Nanobody design against DNA polymerase III subunit delta

The starting design is a 116-residue nanobody (VHH) that lays its three CDR loops and part of its framework against a mostly helical surface of DNA polymerase III subunit delta from Anaerococcus sp. All structures and binding outcomes here are computational predictions, not assay results.

Target sequence: DEIVTAEDVKDQLNEILNLNIFNLTDALSTKDGKRSIEVYETMRKSGEDLFMIYHMIIRQVRNLIGIKSLGSRGFNDSFMQKALGISPFELRKVKGFARNFSLEELFSLHDTLFDMEVRQKSGSFDMDLEIKILIGKIIK

Starting nanobody: EVQLVESGGGQVETGGSLRLSCQASGSISGVFFYAWFRQRPGKEREFVATIFTLGSPTTYGSSVKGRFTISRDNAKSTVYLQMNSLKPEDTAVYYCYAESRFRESWGQGTQVTVSS

Predicted complex (target, then binder):
């Protein structure tokens, strides 16, 4: 199709936004506080959907817990890919990232995220503030 | 500790359906995810499906995707596996699994037999 459509523009924007999201989750996963804040603020100022950012952070924490827990139980890579729903490439990255976290730390993050989910449903909820608090907890 | 008890297994013809249940009890507030595994005759135990506590997303093994559905009933502390379009290859002992903060938990298994 020689005509550029609104859908074509949306596809390019989604690809750029996806790269920014992975930049954020990678920075969080390496505990790079300065980078994490810079990428998050850039995404926020660009009008990125904060709920999408929140859910991608949840996804990363789930992957980290899964890798750490399933790996310690002796499950192989093929199994972990299927159980977590991630590619071989992403599995390798997350396995590397998992070294930066203890299992105890990861379950503390799980508790925090669960509490955030509950509060999101029950009243006032400042997603920007909550994500900043979450970033601070992850990079510590 | 988390205790898991499966039920709902049995014999069914090819193309049929079964619904497995897994009742969870004990320290279930700390469960990170539930899963179903199966062990086919002569094979190693293999992954079937997961459901995560946070946000309740699910994943599936490639051989069951589109045919099996994992779900949770929080009020009953029960995990289900709806198995549709069953094939003889689905014959196995099916195990419920829970990953919690402190330890893994396995059920005792329930037999599913799919006849030609």
């Amino acid at each position: 199709d020689e005509i550029v459509t609104a859908e074509d523009v949306k596809d390019q924007l989604n690809e750029i936004l996806n790269l920014n999201i992975f930049n954020l989750t990678d920075a969080l996963s390496t505990k790079d506080g300065k980078r994490s804040i810079e990428v998050y603020e850039t995404m926020r100022k660009s009008g990125e959907d904060l709920f999408m950012i929140y859910h991608m952070i949840i996804r990363q924490v789930r992957n980290l817990i899964g890798i750490k827990s399933l790996g310690s139980r002796g499950f192989n890579d093929s199994f972990m890919q299927k159980a977590l729903g991630i590619s071989p490439f992403e599995l390798r990255k997350v396995k590397g990232f998992a070294r930066n976290f203890s299992l105890e730390e990861l379950f503390s993050l799980h508790d925090t995220l669960f509490d955030m989910e509950v509060r999101q449903k029950s009243g006032s909820f400042d997603m920007d503030l909550e994500i900043k608090i979450l970033i601070g907890k992850i990079i510590k | 500790e988390v205790q898991l008890v499966e039920s709902g297994g049995g014999q069914v013809e090819t193309g049929g359906s079964l619904r497995l249940s897994c009742q969870a009890s004990g320290s279930i507030s700390g469960v990170f995810f539930y899963a179903w595994f199966r062990q086919r005759p002569g094979k190693e135990r293999e992954f079937v499906a997961t459901i995560f506590t946070l946000g309740s997303p699910t994943t599936y093994g490639s051989s069951v995707k589109g045919r099996f559905t994992i779900s949770r009933d929080n009020a009953k502390s029960t995990v289900y596996l709806q198995m549709n379009s069953l094939k003889p290859e689905d014959t196995a002992v099916y195990y419920c699994y829970a990953e919690s903060r402190f330890r893994e938990s396995w059920g005792q298994g329930t037999q599913v037999t799919v006849s030609s």

Numbering is sequential along each chain rather than by an antibody scheme, and residues belong to the nanobody unless marked as the target's. Phe32 in CDR1 and Phe52 and Leu54 in CDR2 pack against the target's helices. Framework aromatics cover target Phe75 and Phe79, while CDR3 forms salt bridges with target Arg73 and Asp111. Each variant is built on and compared with the baseline, the best design so far.

F32R replaces a ring that packs on target Arg62, Ile65, Phe107 and His110. Placed in the baseline, it shifts predicted binding very unfavorably. The arginine gains a salt bridge with target Asp111 but loses Arg62. An ion pair is probably poor compensation for an aromatic ring in this largely nonpolar patch.

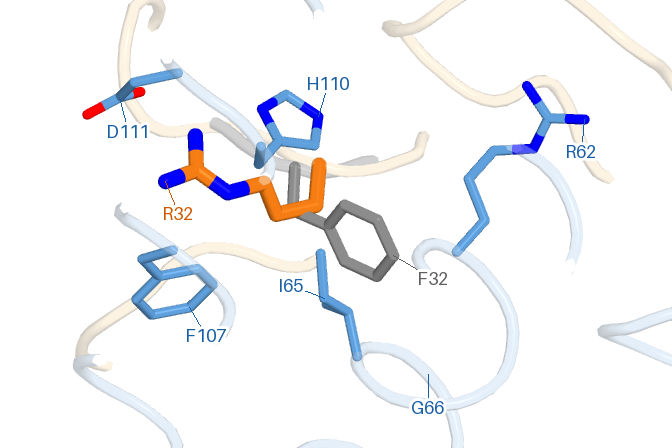
F32R beside target Arg62, Ile65, Phe107, His110 and Asp111, with the old side chain gray, the new one orange and target residues blue. Only one of the repeated predictions is pictured each time, with dashes for its possible hydrogen bonds; only those that persist from model to model count as bonds in the text.

The next variant combines F33N, T50Y, L54D and Y97F. Phe33 touches target Leu70, Thr50 hydrogen-bonds to the backbone of target Ala83, Leu54 packs on target Ile58, Leu113, Phe114 and Glu117, and Tyr97 rests on target Phe75. Modelled binding deteriorates sharply. The variant cannot be placed reliably on the target, so its contacts are unknown. Putting a charge in Leu54's hydrophobic site is one plausible cause.

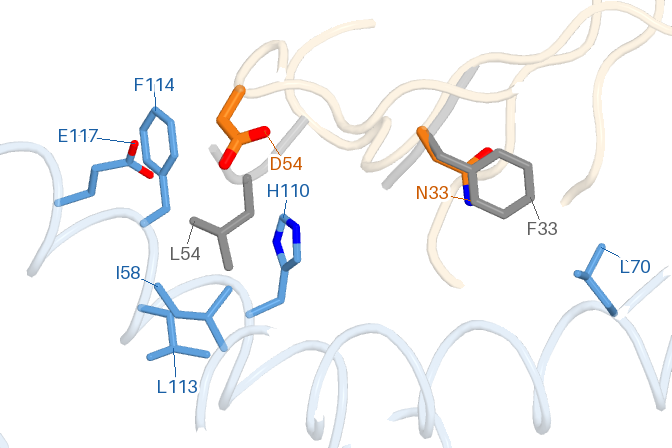
L54D and F33N, laid onto the baseline pose, near target Ile58, Leu70, Leu113 and Phe114.

P57F changes a CDR2 proline that lies against target Arg62. Following it, the target is predicted to be bound better than by the baseline, and Phe57 is kept. The ring also packs on Arg62, probably giving the long arginine side chain a broader surface to rest on.

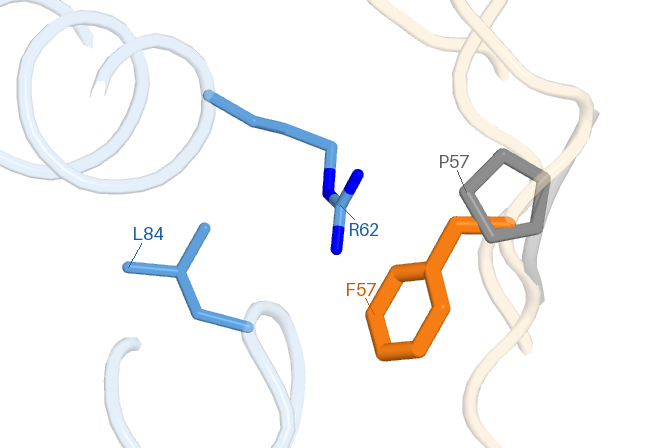
P57F with target Arg62 and Leu84.

F52W, G55D and F102Y come together. Phe52 packs on target Arg62 and Leu84, while Gly55 only grazes target Glu117 and Phe102 grazes target Arg73. The set shifts predicted binding favorably and joins the baseline. Trp52 additionally reaches target Gly66, Asp55 packs on target Ile58 and forms a salt bridge with Arg62, and Tyr102 hydrogen-bonds to target Glu104. Fuller packing and charge pairing may both help, but their shares cannot be separated.

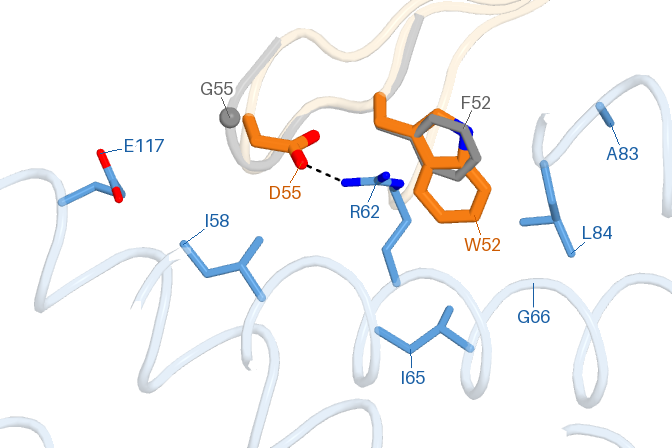
F52W and G55D among target Ile58, Arg62, Gly66 and Leu84.

G30D, F33Y and Y102E alter a glycine with no stable contact, the ring on target Leu70 and the tyrosine bonded to target Glu104. Computed binding deteriorates, and the variant is dropped. Tyr33 adds a hydrogen bond to target Ser69, but neither new acid holds a contact, and Trp52 loses target Leu84. Glu102 may be repelled by the target's Glu104.

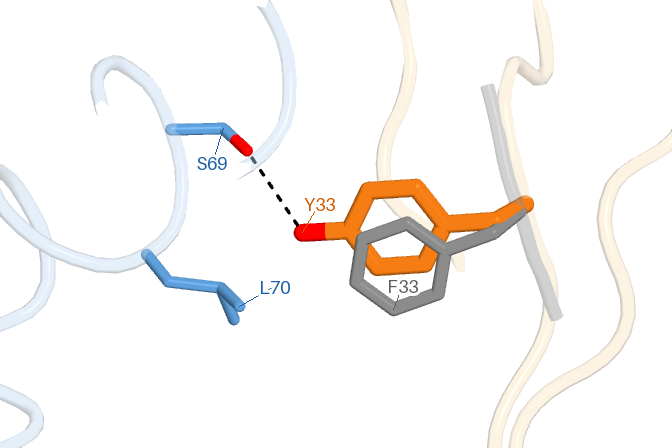
F33Y with target Ser69 and Leu70.

E104D shortens the nanobody's own Glu104, which packs on target Arg73. The target is expected to be bound about as well as by the baseline, which stands. Aspartate keeps both the charge and the contact, so the extra length seems unnecessary.

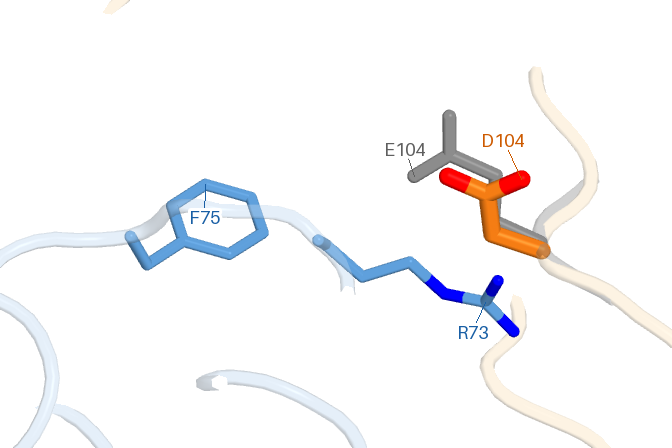
E104D near target Arg73 and Phe75.

T53D, S100G and Y102N replace a threonine that brushes target His110, a serine whose backbone bonds to target Arg73, and the tyrosine on target Glu104. They leave predicted binding about where it was and are not kept. Asp53 hydrogen-bonds to His110 and packs on target Phe114, but the bonds at 100 and 102 disappear, as does Asp55's salt bridge. Gains and losses may cancel.

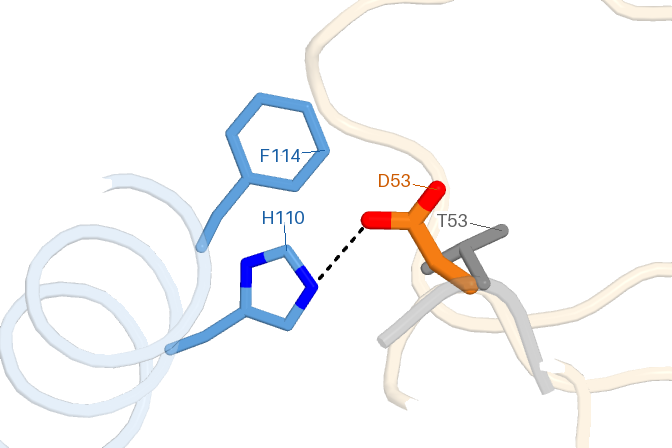
T53D with target His110 and Phe114.

T53I changes that same threonine at the edge of target His110. Modelled binding remains comparable, and the baseline is unchanged. Isoleucine makes no lasting contact, suggesting that this position contributes little.

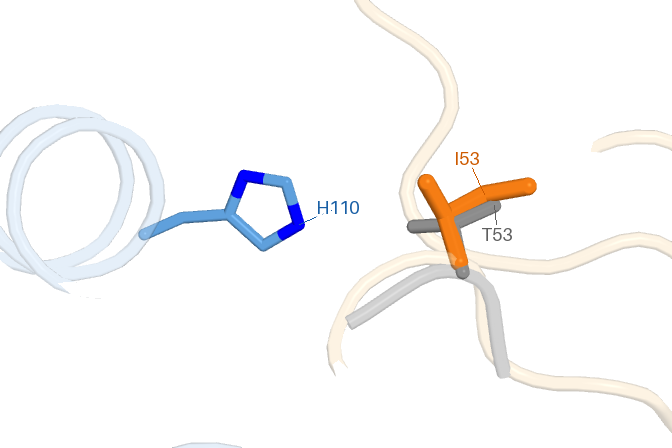
T53I near target His110.

T59D, Y102F and E104D follow. Thr59 hydrogen-bonds to the backbone of target Lys82 and Ala83, Tyr102 bonds to target Glu104, and the nanobody's Glu104 touches target Arg73. The target is predicted to be bound far worse than by the baseline. Asp59 loses the backbone bonds, Thr50 loses its own to Ala83, and Phe102 only skims Arg73. Since E104D alone is neutral and other residues have been tolerated at 102, T59D is the likeliest cause, perhaps because backbone carbonyls need a donor that aspartate lacks.

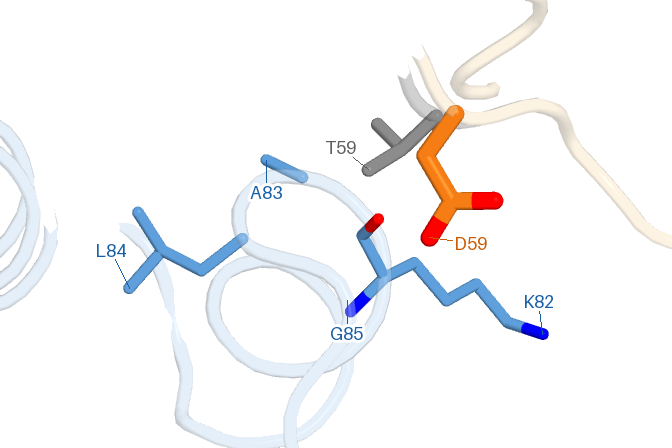
T59D beside target Lys82, Ala83, Leu84 and Gly85.

Another variant joins F33M, T53I, E99L and E104D. Phe33 packs on target Leu70, Thr53 grazes target His110, Glu99 touches target Ser69 and forms a salt bridge with target Arg73, and Glu104 also packs on Arg73. Together they shift predicted binding favorably, and all are carried forward. Leu99 gives up the salt bridge but packs on Ser69, Leu70 and Arg73, while Met33 makes only slight contact with Leu70. T53I and E104D are each neutral alone, which points to positions 33 and 99, with leucine perhaps taking over the covering of Leu70.

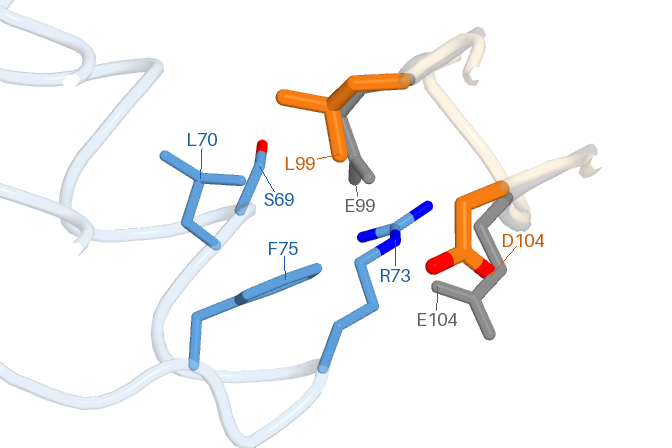
E99L and E104D with target Ser69, Leu70, Arg73 and Phe75.

V31I, D55Y, T59Y and D104L replace a valine that brushes target His110, the aspartate paired with target Arg62, the backbone-bonding threonine and the aspartate on target Arg73. Computed binding deteriorates sharply. Tyr55 gains broad contact, including hydrogen bonds to target Tyr54 and Gln120, but the salt bridge and Thr59's bonds are gone. Leu104 moves onto target Phe75, which Phe37 and Tyr97 lose. The new contacts apparently cannot offset these losses.

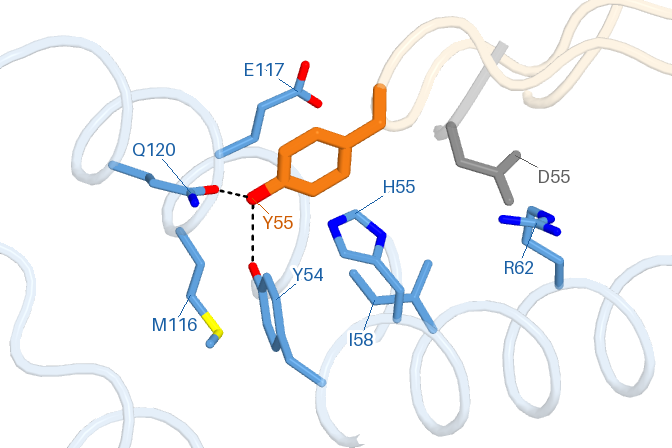
D55Y among target Tyr54, His55, Ile58, Arg62, Glu117 and Gln120.

W52I, T59Q and Y97V remove the tryptophan spanning target Arg62, Gly66, Ala83 and Leu84, the threonine bonded to the target backbone, and the ring on target Phe75. The target is expected to be bound worse than by the baseline. Ile52 retains only Arg62 and Leu84, Gln59 merely packs on target Lys82, and Val97 has no stable contact. Lost aromatic packing and lost backbone bonds could both contribute.

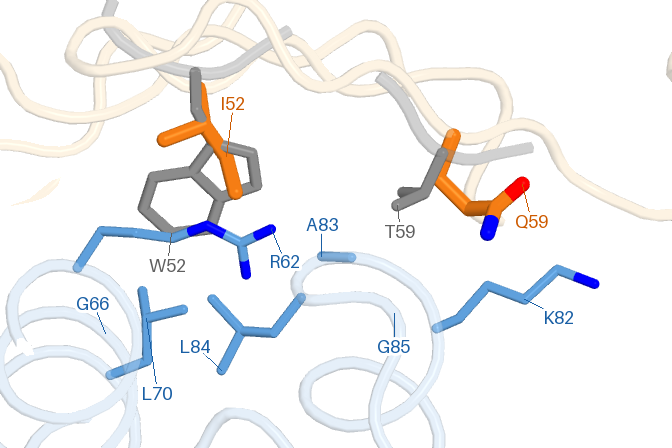
W52I and T59Q near target Arg62, Gly66, Lys82, Ala83 and Leu84.

F57Y, Y97Q, R103Y and D104N change the rings on target Arg62 and Phe75, an arginine that skims target Arg73, and the aspartate packed on it. They shift predicted binding unfavorably. Tyr57 adds a hydrogen bond to the backbone of target Leu84 and the backbone of Tyr103 bonds to Arg73, but Gln97 scarcely reaches Phe75 and Phe37 loses it. Uncovering Phe75 may be the main cost.

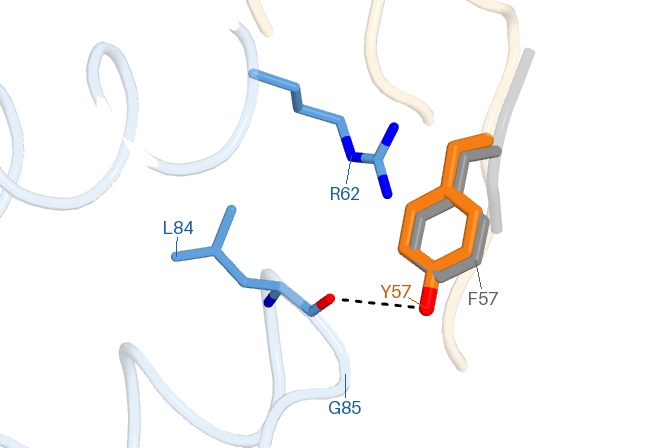
F57Y with target Arg62, Leu84 and Gly85.

F57L puts an aliphatic side chain in place of the ring on target Arg62. Modelled binding remains comparable, and Phe57 stays. Leucine packs on both Arg62 and target Leu84, suggesting that nonpolar bulk matters more here than aromaticity.

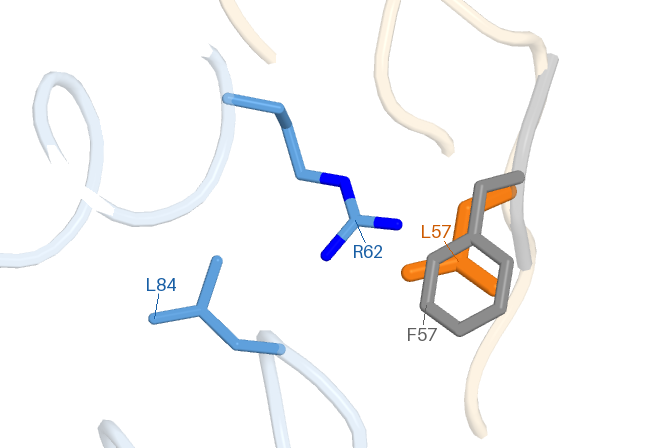
F57L with target Arg62 and Leu84.

D55R, F57W, R101Y and Y102R are tested together. Asp55 and Phe57 meet target Arg62, Arg101 packs on target Phe107 and pairs with target Asp111, and Tyr102's backbone now bonds to target Arg73. The target is predicted to be bound about as well as by the baseline, which stands. Both salt bridges go, but Trp57 adds target Arg59, Tyr101 packs on target Leu103, Glu104 and Phe107, and Arg102 keeps the backbone bond. Added packing may compensate for the ion pairs.

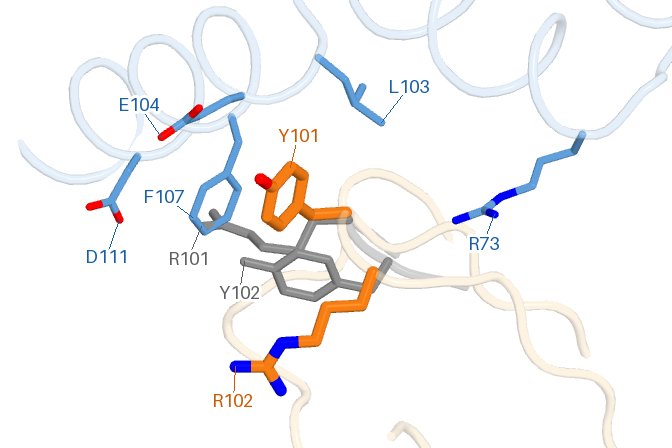
R101Y and Y102R near target Arg73, Leu103, Glu104, Phe107 and Asp111.

The best design overall carries F33M, F52W, T53I, G55D, P57F, E99L, F102Y and E104D. It is predicted to bind far better than the start, with a confidently modelled interface.

Final nanobody: EVQLVESGGGQVETGGSLRLSCQASGSISGVFMYAWFRQRPGKEREFVATIWILDSFTTYGSSVKGRFTISRDNAKSTVYLQMNSLKPEDTAVYYCYALSRYRDSWGQGTQVTVSS

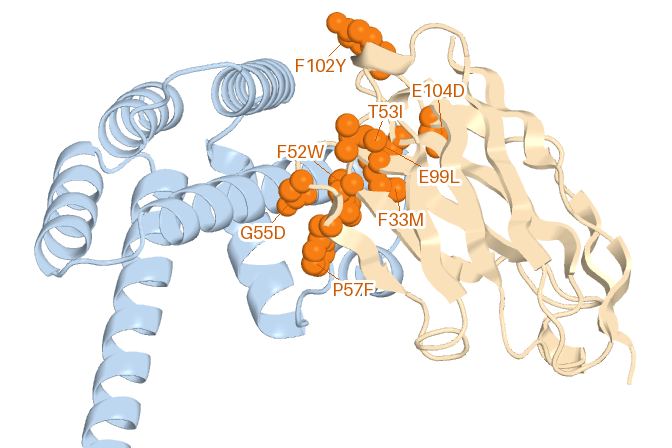
The final complex, with the target pale blue, the nanobody pale orange and side chains that differ from the start as orange spheres.

The predictions favor nonpolar coverage of this target: phenylalanine at 32 against target Ile65 and Phe107, leucine at 54 against target Ile58 and Leu113, and tryptophan at 52 with phenylalanine or leucine at 57 around target Arg62. They also favor Leu99 over target Leu70, aromatics at 37, 47 and 97 across target Phe75 and Phe79, and threonines at 50 and 59 bonding to the target backbone at Lys82 and Ala83. Apart from positions 32 and 57, these preferences rest on combined substitutions or unchanged contacts. The salt bridges from 55 and 101 appear replaceable, and positions 53 and 104 accept some variation. The changes to avoid are placing charge in the hydrophobic sites, uncovering target Phe75 and replacing Thr59, which is altered only in variants predicted to bind worse.